# What a Polysaccharide Deacetylase Asks of a Small Helical Binder

The target is a polysaccharide deacetylase family protein from Actinomycetes, and the binder is a minibinder of 85 residues.

Target sequence: MDRRRFLALTLAGGAALTGCGSTPSATPSSTTTTPPPTTTPPPTTPPAPSFPAPQLTRVPIPAGRLTELPGEGSLLAWTVDDGDDSSVVRAYTEFGRDTGTRLTFFLNGSKPAWTENADLLRPLVADGRIQLGNHTWSHADLTSLSAAGVQDELQRNHDFVLSTYGVDMRPYYRPPYGYRDASTDAAAAEIGYTCPVLWYGSLSDSGLLTPDQVVGFADQWFLPQHIVIGPLNFTPVTTVFPQLTQIIADRGLTTVTLDDVFVRPTG

Starting binder sequence: SKEYKEFRKSMMKIIKEAREKFEDYRKKKDGKDVDFGDFVMEMHKIESFFFKNAEAFLKKGNFTEDEKKDFEKLHNEFIDLLLKQ

A model of the two together, with the target as the first chain:
Amino acid sequence: MDRRRFLALTLAGGAALTGCGSTPSATPSSTTTTPPPTTTPPPTTPPAPSFPAPQLTRVPIPAGRLTELPGEGSLLAWTVDDGDDSSVVRAYTEFGRDTGTRLTFFLNGSKPAWTENADLLRPLVADGRIQLGNHTWSHADLTSLSAAGVQDELQRNHDFVLSTYGVDMRPYYRPPYGYRDASTDAAAAEIGYTCPVLWYGSLSDSGLLTPDQVVGFADQWFLPQHIVIGPLNFTPVTTVFPQLTQIIADRGLTTVTLDDVFVRPTG
Amino acid sequence: SKEYKEFRKSMMKIIKEAREKFEDYRKKKDGKDVDFGDFVMEMHKIESFFFKNAEAFLKKGNFTEDEKKDFEKLHNEFIDLLLKQ
């Protein structure tokens, strides 16, 4: 087995973690002339690819924490958190857009990536191809906060996403670090966040990995009925989306959002 | 350097904790007294702590090439441990 670890040396070059953050100079072009409608048939072009939602009979959300998808099947919930790197958020979004891979983003609204990529994300969010879930405003350890502090972290992020994306993330939240207890669960539930979403597998790229190491973790954890976590923080995963897609295809897995699988509580 | 030696010792302690958690899980899973989801969660906590400390070390940038290569071996030892689940 080739043990090439030289890519781990590139971890010392933290400058590579800088996102593709060119600030576009948006020149508004306000000269508009609306031509009259034409009856000319559109040119014959191939239809754009379509990515229909999976046809599933949705089930109730299980009580307690959610670590995996219920029952037997070939579903994969590919979930990603945070949003420290705007270019990684963009790359995941473009990946979902271009391939039909269904994704769930548990975001921290305090991070600029969510405003910077909002125009790209909104159509996919509205279409249900990318689902947003609540990862708190600031990524605070909820178990270190009062009940009011827990609610403030979740509510502030809730309000940001509602105003920015037009969607309600309830009941799904992911506690930062996975840290939760009975008090934090109760506080979140009081404001409608009744489903703490954990995981059953990780891409393990909470630090800088080589692309091959990321593929290795996907090989280990992209399994039927798993919820897999990774951050939106480091670029190596974005260089191996084709390899990750191949694993999914080879195993006959269907990527899903949580809304594809579960009926949200009424109210 | 003395700073690297102390850092290395702390990273080896994290790796040792991870190995102990794997060993403990293997012993208990045959006895059915282990929630695998809880184990995955505990391993994620150790993983996050390792990477946070690694990032802090790399940002200091004031270590020799030999020290960086030595840390690469520790980093890969930890990653290999995680990949063997």
């Amino acid at each position: 087995m080739d043990r090439r670890r030289f890519l781990a040396l590139t971890l010392a070059g933290g400058a590579a973690l800088t996102g593709c953050g060119s600030t576009p100079s948006a020149t508004p072009s306000s000269t508009t002339t609306t031509p009259p409608p034409t009856t000319t048939p559109p040119p014959t072009t191939p239809p754009a690819p379509s990515f229909p939602a999976p046809q599933l009979t949705r089930v109730p959300i299980p009580a307690g924490r959610l670590t995996e998808l219920p029952g037997e099947g070939s579903l994969l919930a590919w979930t990603v958190d945070d949003g420290d790197d705007s270019s990684v958020v963009r790359a995941y979004t473009e990946f979902g857009r271009d391939t039909g891979t269904r994704l769930t983003f548990f975001l921290n609204g305090s991070k600029p990536a969510w405003t910077e990529n909002a125009d790209l994300l909104r159509p996919l969010v509205a279409d249900g191809r990318i689902q947003l879930g609540n990862h708190t405003w600031s990524h605070a350890d909820l178990t270190s906060l009062s009940a009011a502090g827990v609610q403030d972290e979740l509510q502030r992020n809730h309000d940001f996403v509602l105003s920015t994306y037009g969607v309600d993330m309830r009941p799904y939240y992911r506690p930062p670090y996975g840290y939760r207890d009975a008090s934090t669960d109760a506080a979140a539930a009081e404001i409608g966040y009744t489903c703490p979403v954990l995981w059953y597998g990780s891409l393990s790229d909470s630090g800088l990995l080589t692309p091959d190491q990321v593929v290795g973790f996907a090989d280990q954890w992209f399994l039927p009925q798993h919820i897999v976590i990774g951050p939106l923080n480091f670029t190596p995963v974005t260089t191996v989306f084709p390899q990750l897609t191949q694993i999914i295809a080879d195993r006959g897995l269907t990527t899903v959002t949580l809304d594809d699988v579960f009926v949200r509580p009424t109210g | 350097s003395k700073e690297y030696k102390e850092f290395r010792k702390s990273m080896m302690k994290i790796i040792k904790e991870a190995r102990e958690k794997f060993e403990d899980y293997r012993k208990k899973k045959d006895g059915k007294d282990v929630d695998f989801g809880d184990f995955v969660m505990e391993m994620h906590k150790i993983e996050s702590f390792f990477f946070k400390n690694a990032e802090a070390f790399l940002k200091k940038g004031n270590f020799t090439e030999d020290e960086k290569k030595d840390f690469e071996k520790l980093h890969n030892e930890f990653i290999d441990l995680l990949l063997k689940q």

Every structure and every outcome below is computed: they are a model's opinion of the interface, not something measured in a lab.

## Helix 3 over Leu209, Gln213 and Phe217

What happens if a greasy side chain in the third helix becomes a polar one? The binder's Ile79 rests against the target's Leu209, Gln213 and Phe217. The mutation I79T puts a hydroxyl-bearing side chain there instead.

Prediction: the mutant is far less likely to bind, by the model. No trustworthy pose emerges, so there are no new contacts to read. A likely reason is polarity, since threonine is a poorer partner than isoleucine for the target's Leu209 and Phe217. The parent sequence keeps Ile79.

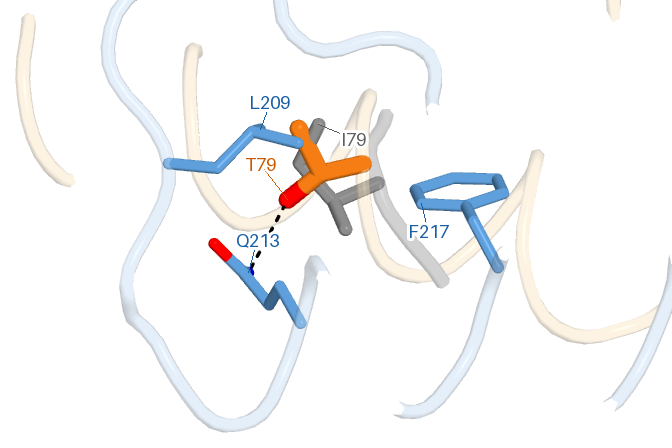
Close-up of I79T near the target's Leu209, Gln213 and Phe217, with the old side chain in gray, the new one in orange and the target in blue. These views use one predicted model apiece and draw its polar contacts as dashes; the description keeps to bonds found in a majority of the models.

## Helix 2 beside the serine-rich loop

Can a position that does little be given a job? Glu55, toward the end of the binder's second helix, has no lasting contact with the target. E55R swaps its negative charge for a positive one on a longer side chain.

Prediction: little change is expected, for better or worse. Arg55 only grazes the target's Ser206. The binder shifts a little, so that its Val40 trades the target's Tyr200 for Trp199, its His44 gains Tyr177 and its Met41 lets go of Leu198. The new side chain probably adds too little contact to matter here. Glu55 stays in the parent sequence.

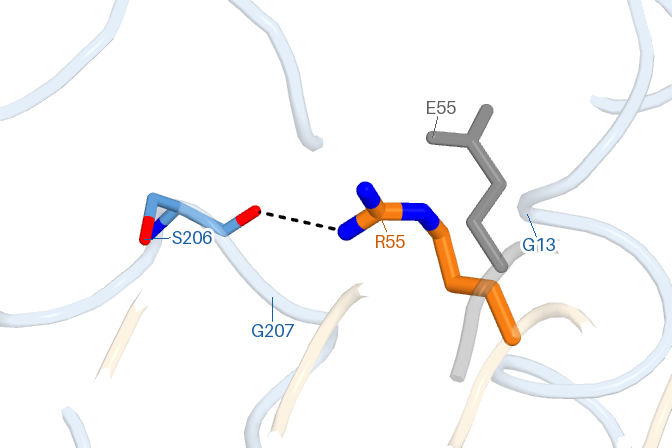
Close-up of E55R near the target's Gly13, Ser206 and Gly207.

Would an aromatic ring serve better than a carboxylate facing a serine? The binder's Glu47, midway along helix 2, hydrogen-bonds to the target's Ser204 and lies against it. E47F replaces it with phenylalanine.

Prediction: the mutation is expected to hurt badly. The model finds no pose it can stand behind. Phenylalanine's side chain cannot hydrogen-bond as glutamate's does, which probably leaves the target's Ser204 without its partner. Glu47 remains.

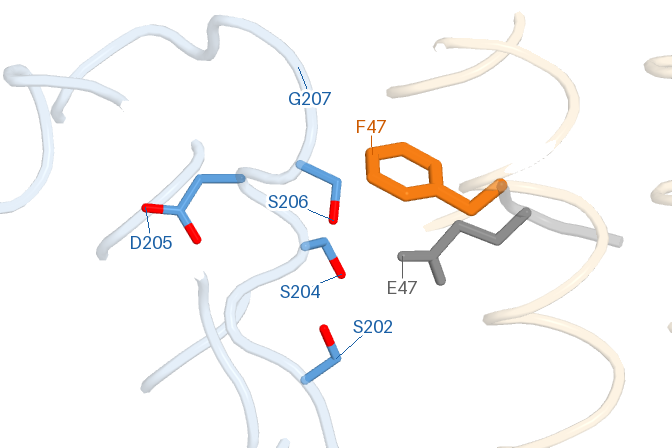
Close-up of E47F near the target's Ser202, Ser204, Asp205, Ser206 and Gly207.

## From Arg65 across to Phe217

How much does a negative charge matter opposite an arginine? The binder's Asp38, near the start of helix 2, forms a salt bridge with the target's Arg65. D38N removes the charge but nearly keeps the size. It comes with D80F, in helix 3, where the aspartate has no lasting contact.

Prediction: D38N + D80F is far less likely to bind, by the model, and no firm pose comes back. Neutral asparagine cannot make a salt bridge, which may be part of the problem. An exposed phenylalanine could also do harm, and this mutant cannot separate the two. Both aspartates stay.

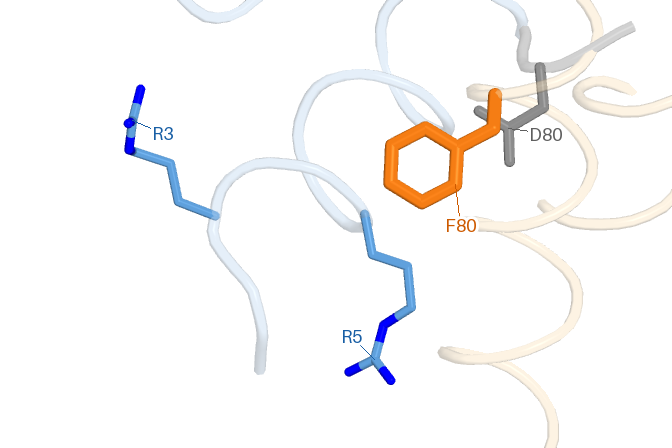
Close-up of D80F near the target's Arg3 and Arg5.

Do mutations away from the main contacts matter? L58Y changes a residue late in helix 2 that only brushes the target's Ala12. K69M and D80N change helix 3 residues with no lasting contact at all.

Prediction: the trio is expected to hurt, though less drastically than the mutant before it. None of the new side chains finds a stable partner on the target, and the binder's pose shifts. The contacts do not explain the loss, and nothing here shows which mutation is to blame. The parent sequence is unchanged.

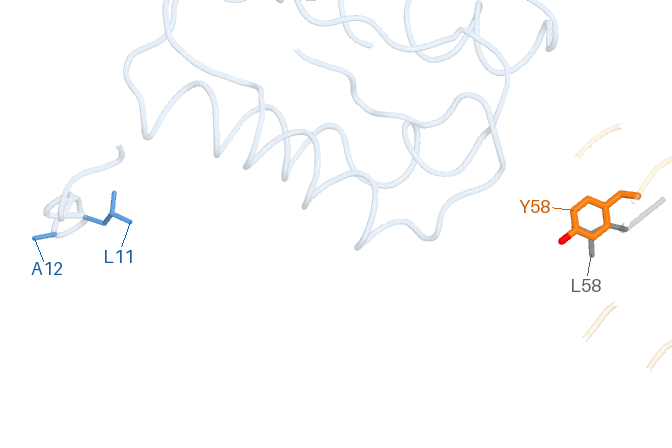
Close-up of L58Y near the target's Leu11 and Ala12.

Can contact residues be trimmed on both helices at once? E47T shortens the residue that hydrogen-bonds to the target's Ser204. L83A shrinks a helix 3 leucine that sits against the target's Gly216 and Phe217.

Prediction: E47T + L83A is far less likely to bind, by the model, which gives no dependable pose. Both replacements are smaller, so lost reach and lost greasy surface are plausible causes, but their shares cannot be told apart. Glu47 and Leu83 are retained.

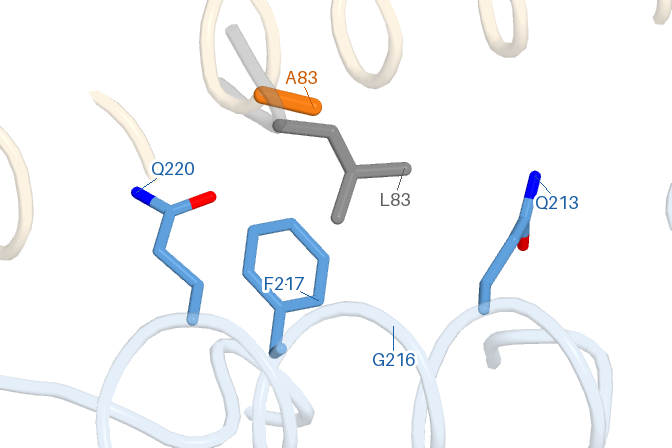
Close-up of L83A, laid onto the earlier design's pose, near the target's Gln213, Gly216, Phe217 and Gln220.

What if helix 2 gives up bulk at two points? The binder's Lys45 lies against the target's Tyr179, and K45G removes its side chain altogether. The binder's Phe51 covers the target's Ser206, Gly207 and Leu209, and F51T puts a small polar residue in its place.

Prediction: the pair is expected to hurt severely, again without a pose worth trusting. Threonine offers much less surface than phenylalanine, and glycine offers no side chain at all, besides being a poor helix former. Either could contribute. Lys45 and Phe51 stay.

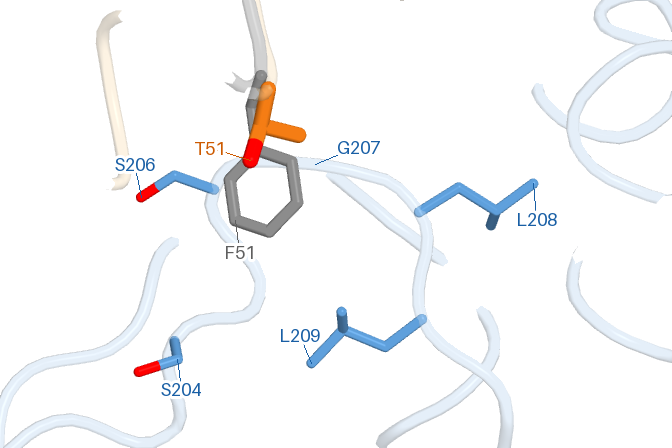
Close-up of F51T, laid onto the earlier design's pose, near the target's Ser204, Ser206, Gly207, Leu208 and Leu209.

## Helix 2 along Trp199, Tyr200 and Trp221

Does it matter which greasy residue meets a tryptophan? The binder's Met41, in helix 2, touches the target's Gly178, Leu198 and Trp199. M41L trades a flexible side chain for a branched one.

Prediction: this single mutation is expected to help a great deal. Leu41 keeps the target's Leu198 and Trp199 but loses Gly178, while the whole pose shifts. Leucine is hydrophobic and suits that surface, yet so is methionine, so the contacts alone do not account for so large a gain. M41L enters the parent sequence.

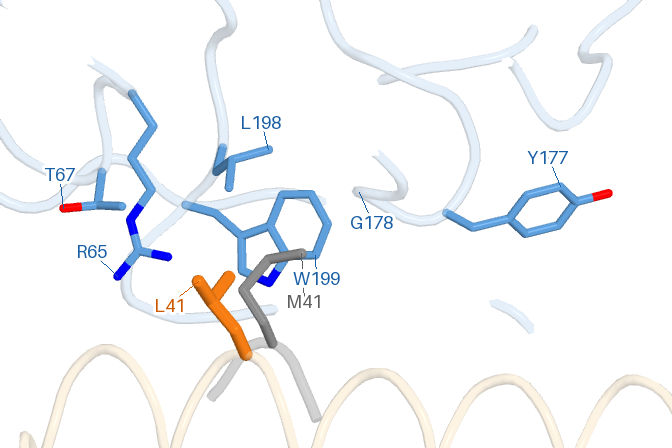
Close-up of M41L near the target's Arg65, Thr67, Tyr177, Gly178, Leu198 and Trp199.

Are greasy residues interchangeable? In the new parent sequence, the binder's Phe36 touches the target's Tyr200 and Trp221, its Leu58 meets Phe6 and Leu9, and its Ile79 still covers Leu209, Gln213 and Phe217. The mutant carries F36I + L58M + I79L, all hydrophobic for hydrophobic.

Prediction: it is far less likely to bind, by the model. Ile36 keeps the target's Tyr200 but not Trp221, Met58 holds nothing steadily, and Leu79 loses Gln213. Elsewhere, the binder's Leu41 drops Trp199 and its His75 loses a hydrogen bond to the backbone of Leu208. Isoleucine lacks the aromatic ring that suits tyrosine and tryptophan, but the blame cannot be assigned among the three. None is kept.

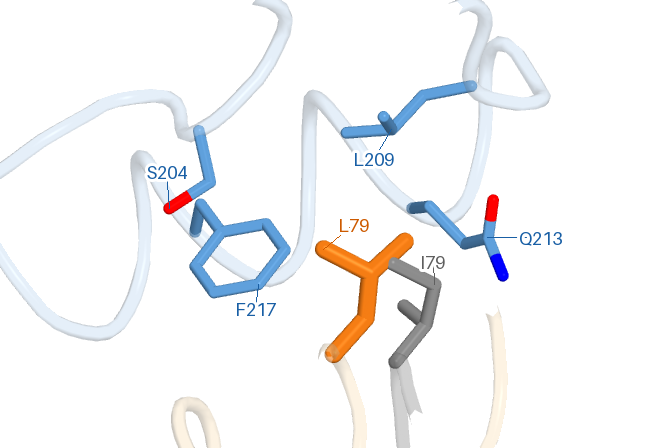
Close-up of I79L near the target's Ser204, Leu209, Gln213 and Phe217.

Could a positive charge sit among the target's aromatic residues? The binder's Val40, in helix 2, touches the target's Tyr200 and Trp221, and V40R makes it long and charged. L82T goes with it, in helix 3, where Leu82 lies on the target's Phe217 and its backbone hydrogen-bonds to Gln220.

Prediction: V40R + L82T is expected to hurt badly, and the model cannot place the binder with confidence. Both mutations swap a hydrophobic side chain for a polar or charged one, a plausible cost beside aromatic residues, though the two effects are tangled. Val40 and Leu82 stay.

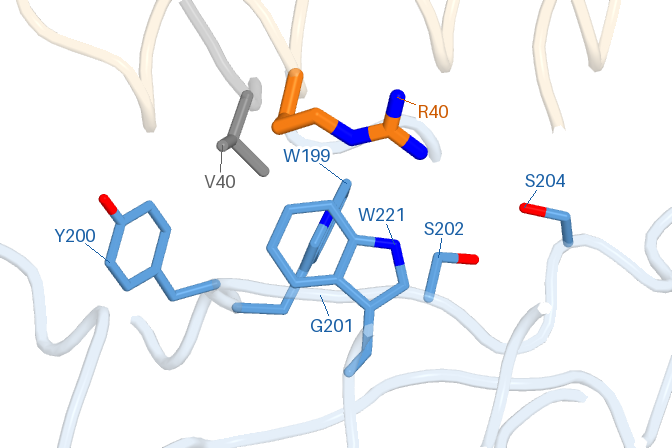
Close-up of V40R near the target's Trp199, Tyr200, Gly201, Ser202, Ser204 and Trp221.

What does a histidine offer against a tryptophan that methionine might not? The binder's His44, in helix 2, rests on the target's Trp199, and H44M makes it flexible and nonaromatic. K68A joins it, shortening a helix 3 lysine that lies against the target's Leu9.

Prediction: the double mutant is far less likely to bind, by the model. Met44 still meets the target's Trp199, while Ala68 reaches nothing lasting. The binder's Asp35 gains a salt bridge with Arg65, and its Val40 loses Trp221. Losing the aromatic ring at 44 may matter, but the contacts do not justify so steep a drop. The parent sequence stands.

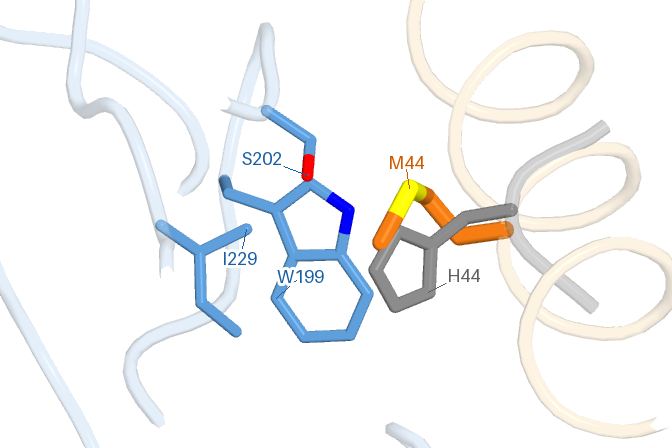
Close-up of H44M near the target's Trp199, Ser202 and Ile229.

## The far end of helix 2, and helix 3 again

Does arginine at 55 do more in company? E55R returns, at a position still without a lasting contact. It is joined by E17L in helix 1, also away from the target, and by I79V, a slightly smaller greasy residue facing the target's Leu209, Gln213 and Phe217.

Prediction: E17L + E55R + I79V is expected to help. Arg55 now hydrogen-bonds to the backbone of the target's Ser206 and lies against Phe234. Val79 keeps all of its predecessor's partners, and Leu17 touches nothing. The binder's His44 also gains a hydrogen bond to Ser202, its Phe51 reaches Ser204 and its His75 meets Leu208. Arginine's length and hydrogen-bonding ability fit its new role, but the gain belongs to the trio. All three join the parent sequence.

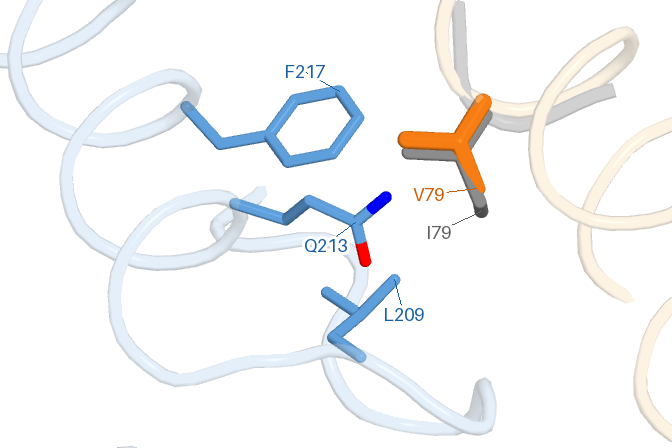
Close-up of I79V near the target's Leu209, Gln213 and Phe217.

Could a large aromatic residue replace the aspartate that faces Arg65? D38W gives up the salt bridge for bulk. With it comes L82A, which trims the helix 3 leucine lying on the target's Phe217.

Prediction: the mutant is far less likely to bind, by the model. Trp38 finds no stable contact, and Ala82 still touches the target's Phe217 but no longer hydrogen-bonds to Gln220 through its backbone. The binder's Phe36 loses Trp221, its His44 the hydrogen bond to Ser202 and its Glu47 the packing on Ser204. Uncharged tryptophan cannot replace the salt bridge, though L82A may share the blame. Asp38 and Leu82 stay.

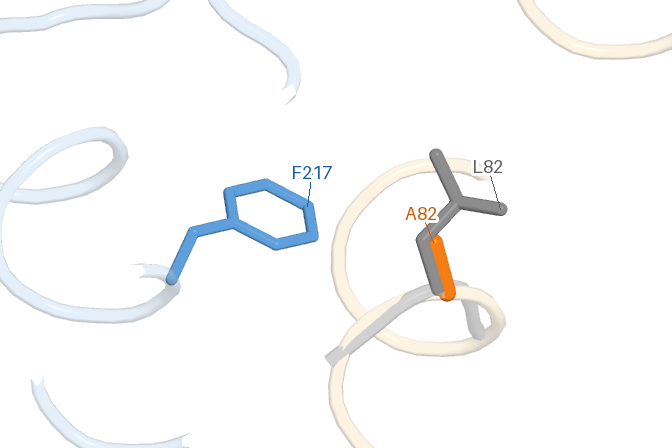
Close-up of L82A, with the old binder laid onto the new pose, near the target's Phe217.

Is isoleucine at 79 worth restoring? V79I does that in the current parent sequence, on the same target residues. L58I accompanies it, late in helix 2, where Leu58 only skims the target's Leu208.

Prediction: V79I + L58I is expected to hurt, by a clear but not extreme margin. Ile79 keeps every partner Val79 had, and Ile58 moves to the target's Phe6. The contacts give no obvious reason for the loss, and the two mutations are not separated. Val79 and Leu58 remain.

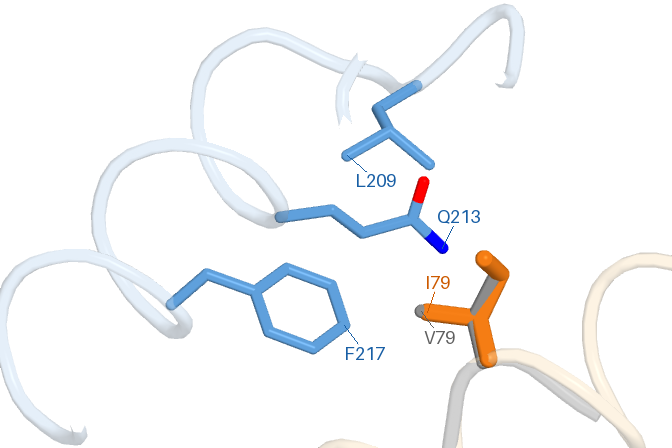
Close-up of V79I near the target's Leu209, Gln213 and Phe217.

How small can position 79 go, and can the binder's tail turn greasy? V79A cuts the side chain facing the target's Leu209, Gln213 and Phe217 to a single methyl. K84M and Q85F change residues at the end of the chain that just skim the target's Gln220.

Prediction: the trio is expected to hurt badly, with no reliable pose. Alanine offers less greasy surface than valine, a reasonable partial explanation, but the tail mutations may also weigh in. The parent sequence is unchanged.

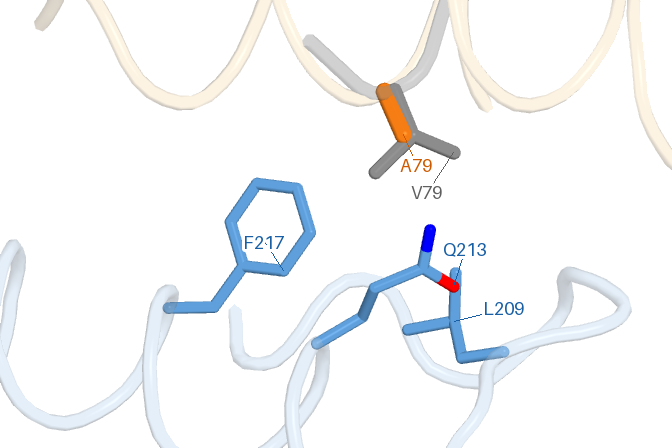
Close-up of V79A, laid onto the earlier design's pose, near the target's Leu209, Gln213 and Phe217.

What about a different aromatic residue at 44? The binder's His44 lies on the target's Trp199 and hydrogen-bonds to Ser202. H44Y brings a larger ring with a hydroxyl. Q85L changes the tail residue that grazes the target's Gln220.

Prediction: H44Y + Q85L is more likely to bind, by the model. Tyr44 touches the target's Trp199, Ser202 and Ile229, and Leu85 settles against Trp221. The binder's Arg55 adds a hydrogen bond to the backbone of Gly207, while its Glu47 no longer packs on Ser204. More aromatic and greasy surface is a likely reason, with credit shared between the two. Both enter the parent sequence.

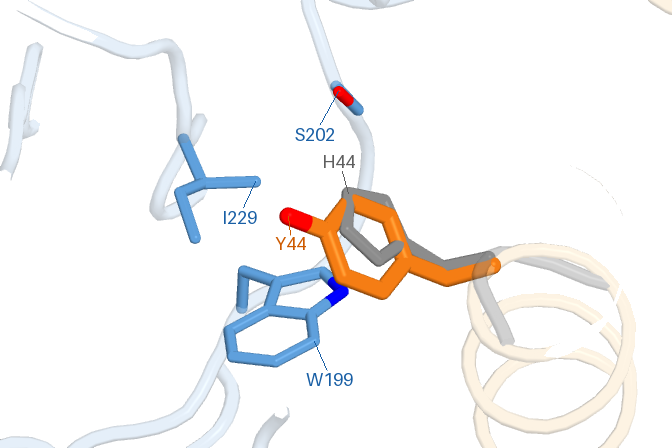
Close-up of H44Y near the target's Trp199, Ser202 and Ile229.

Does a longer greasy residue at 40 improve on valine? V40L tests this against the target's Tyr200 and Trp221. K52S alters a helix 2 residue with no lasting contact.

Prediction: the mutant is about as likely to bind as its parent. Leu40 touches the same target residues as Val40, and Ser52 touches none. Keeping a hydrophobic side chain at 40 probably preserves what matters there. Neither mutation is carried forward.

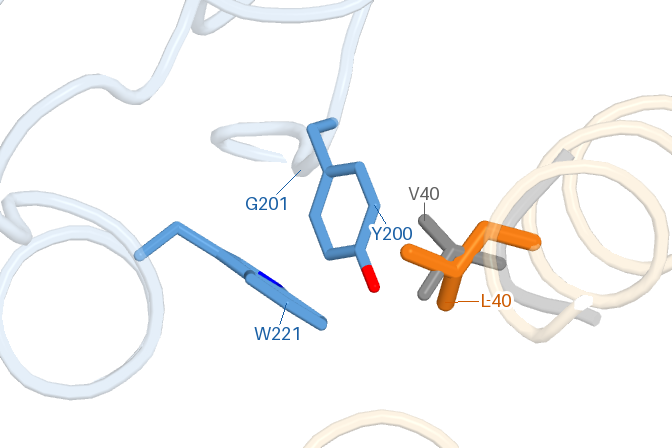
Close-up of V40L near the target's Tyr200, Gly201 and Trp221.

## The whole interface

The best design overall is the H44Y + Q85L mutant, which also carries M41L, E17L, E55R and I79V. By the model, it is far more likely to bind than the starting sequence.

Final binder sequence: SKEYKEFRKSMMKIIKLAREKFEDYRKKKDGKDVDFGDFVLEMYKIESFFFKNARAFLKKGNFTEDEKKDFEKLHNEFVDLLLKL

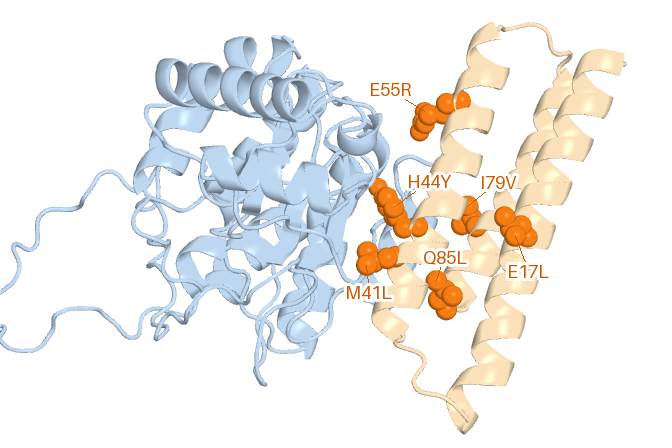
The whole final complex, with the target in pale blue, the binder in pale orange and the side chains that differ from the start as orange spheres.

## What this target wants from a binder

The predictions favor a second helix that is greasy and aromatic where it meets the target's Trp199, Tyr200 and Trp221. Leucine at 41 has the clearest support, since it was tested alone. Position 40 appears to accept valine or leucine, while arginine fared badly alongside another mutation. Phenylalanine at 36 and tyrosine at 44 look favorable, though their evidence comes from combined mutants.

Polar partners matter at the edges. Glutamate at 47 suits the target's Ser204, and phenylalanine there is expected to hurt by itself. Aspartate at 38 pairs with Arg65, and both mutants that lost this charge did poorly, each with a second change. Arginine at 55 gains useful contacts in the final design, but made little difference alone in the starting one.

On helix 3, position 79 needs a compact hydrophobic residue. Threonine alone is predicted to be very harmful, and valine appears in the best design, while alanine, leucine and isoleucine did worse in mixed company. Leucines at 82 and 83 cover the target's Phe217, and the mutants that shrank them or made them polar also fared badly, though never in isolation.

The predictions advise against polar side chains in greasy contacts, against trimming the residues that cover Phe217, and against assuming that hydrophobic residues are interchangeable. Similar contacts can still come with very different predicted outcomes.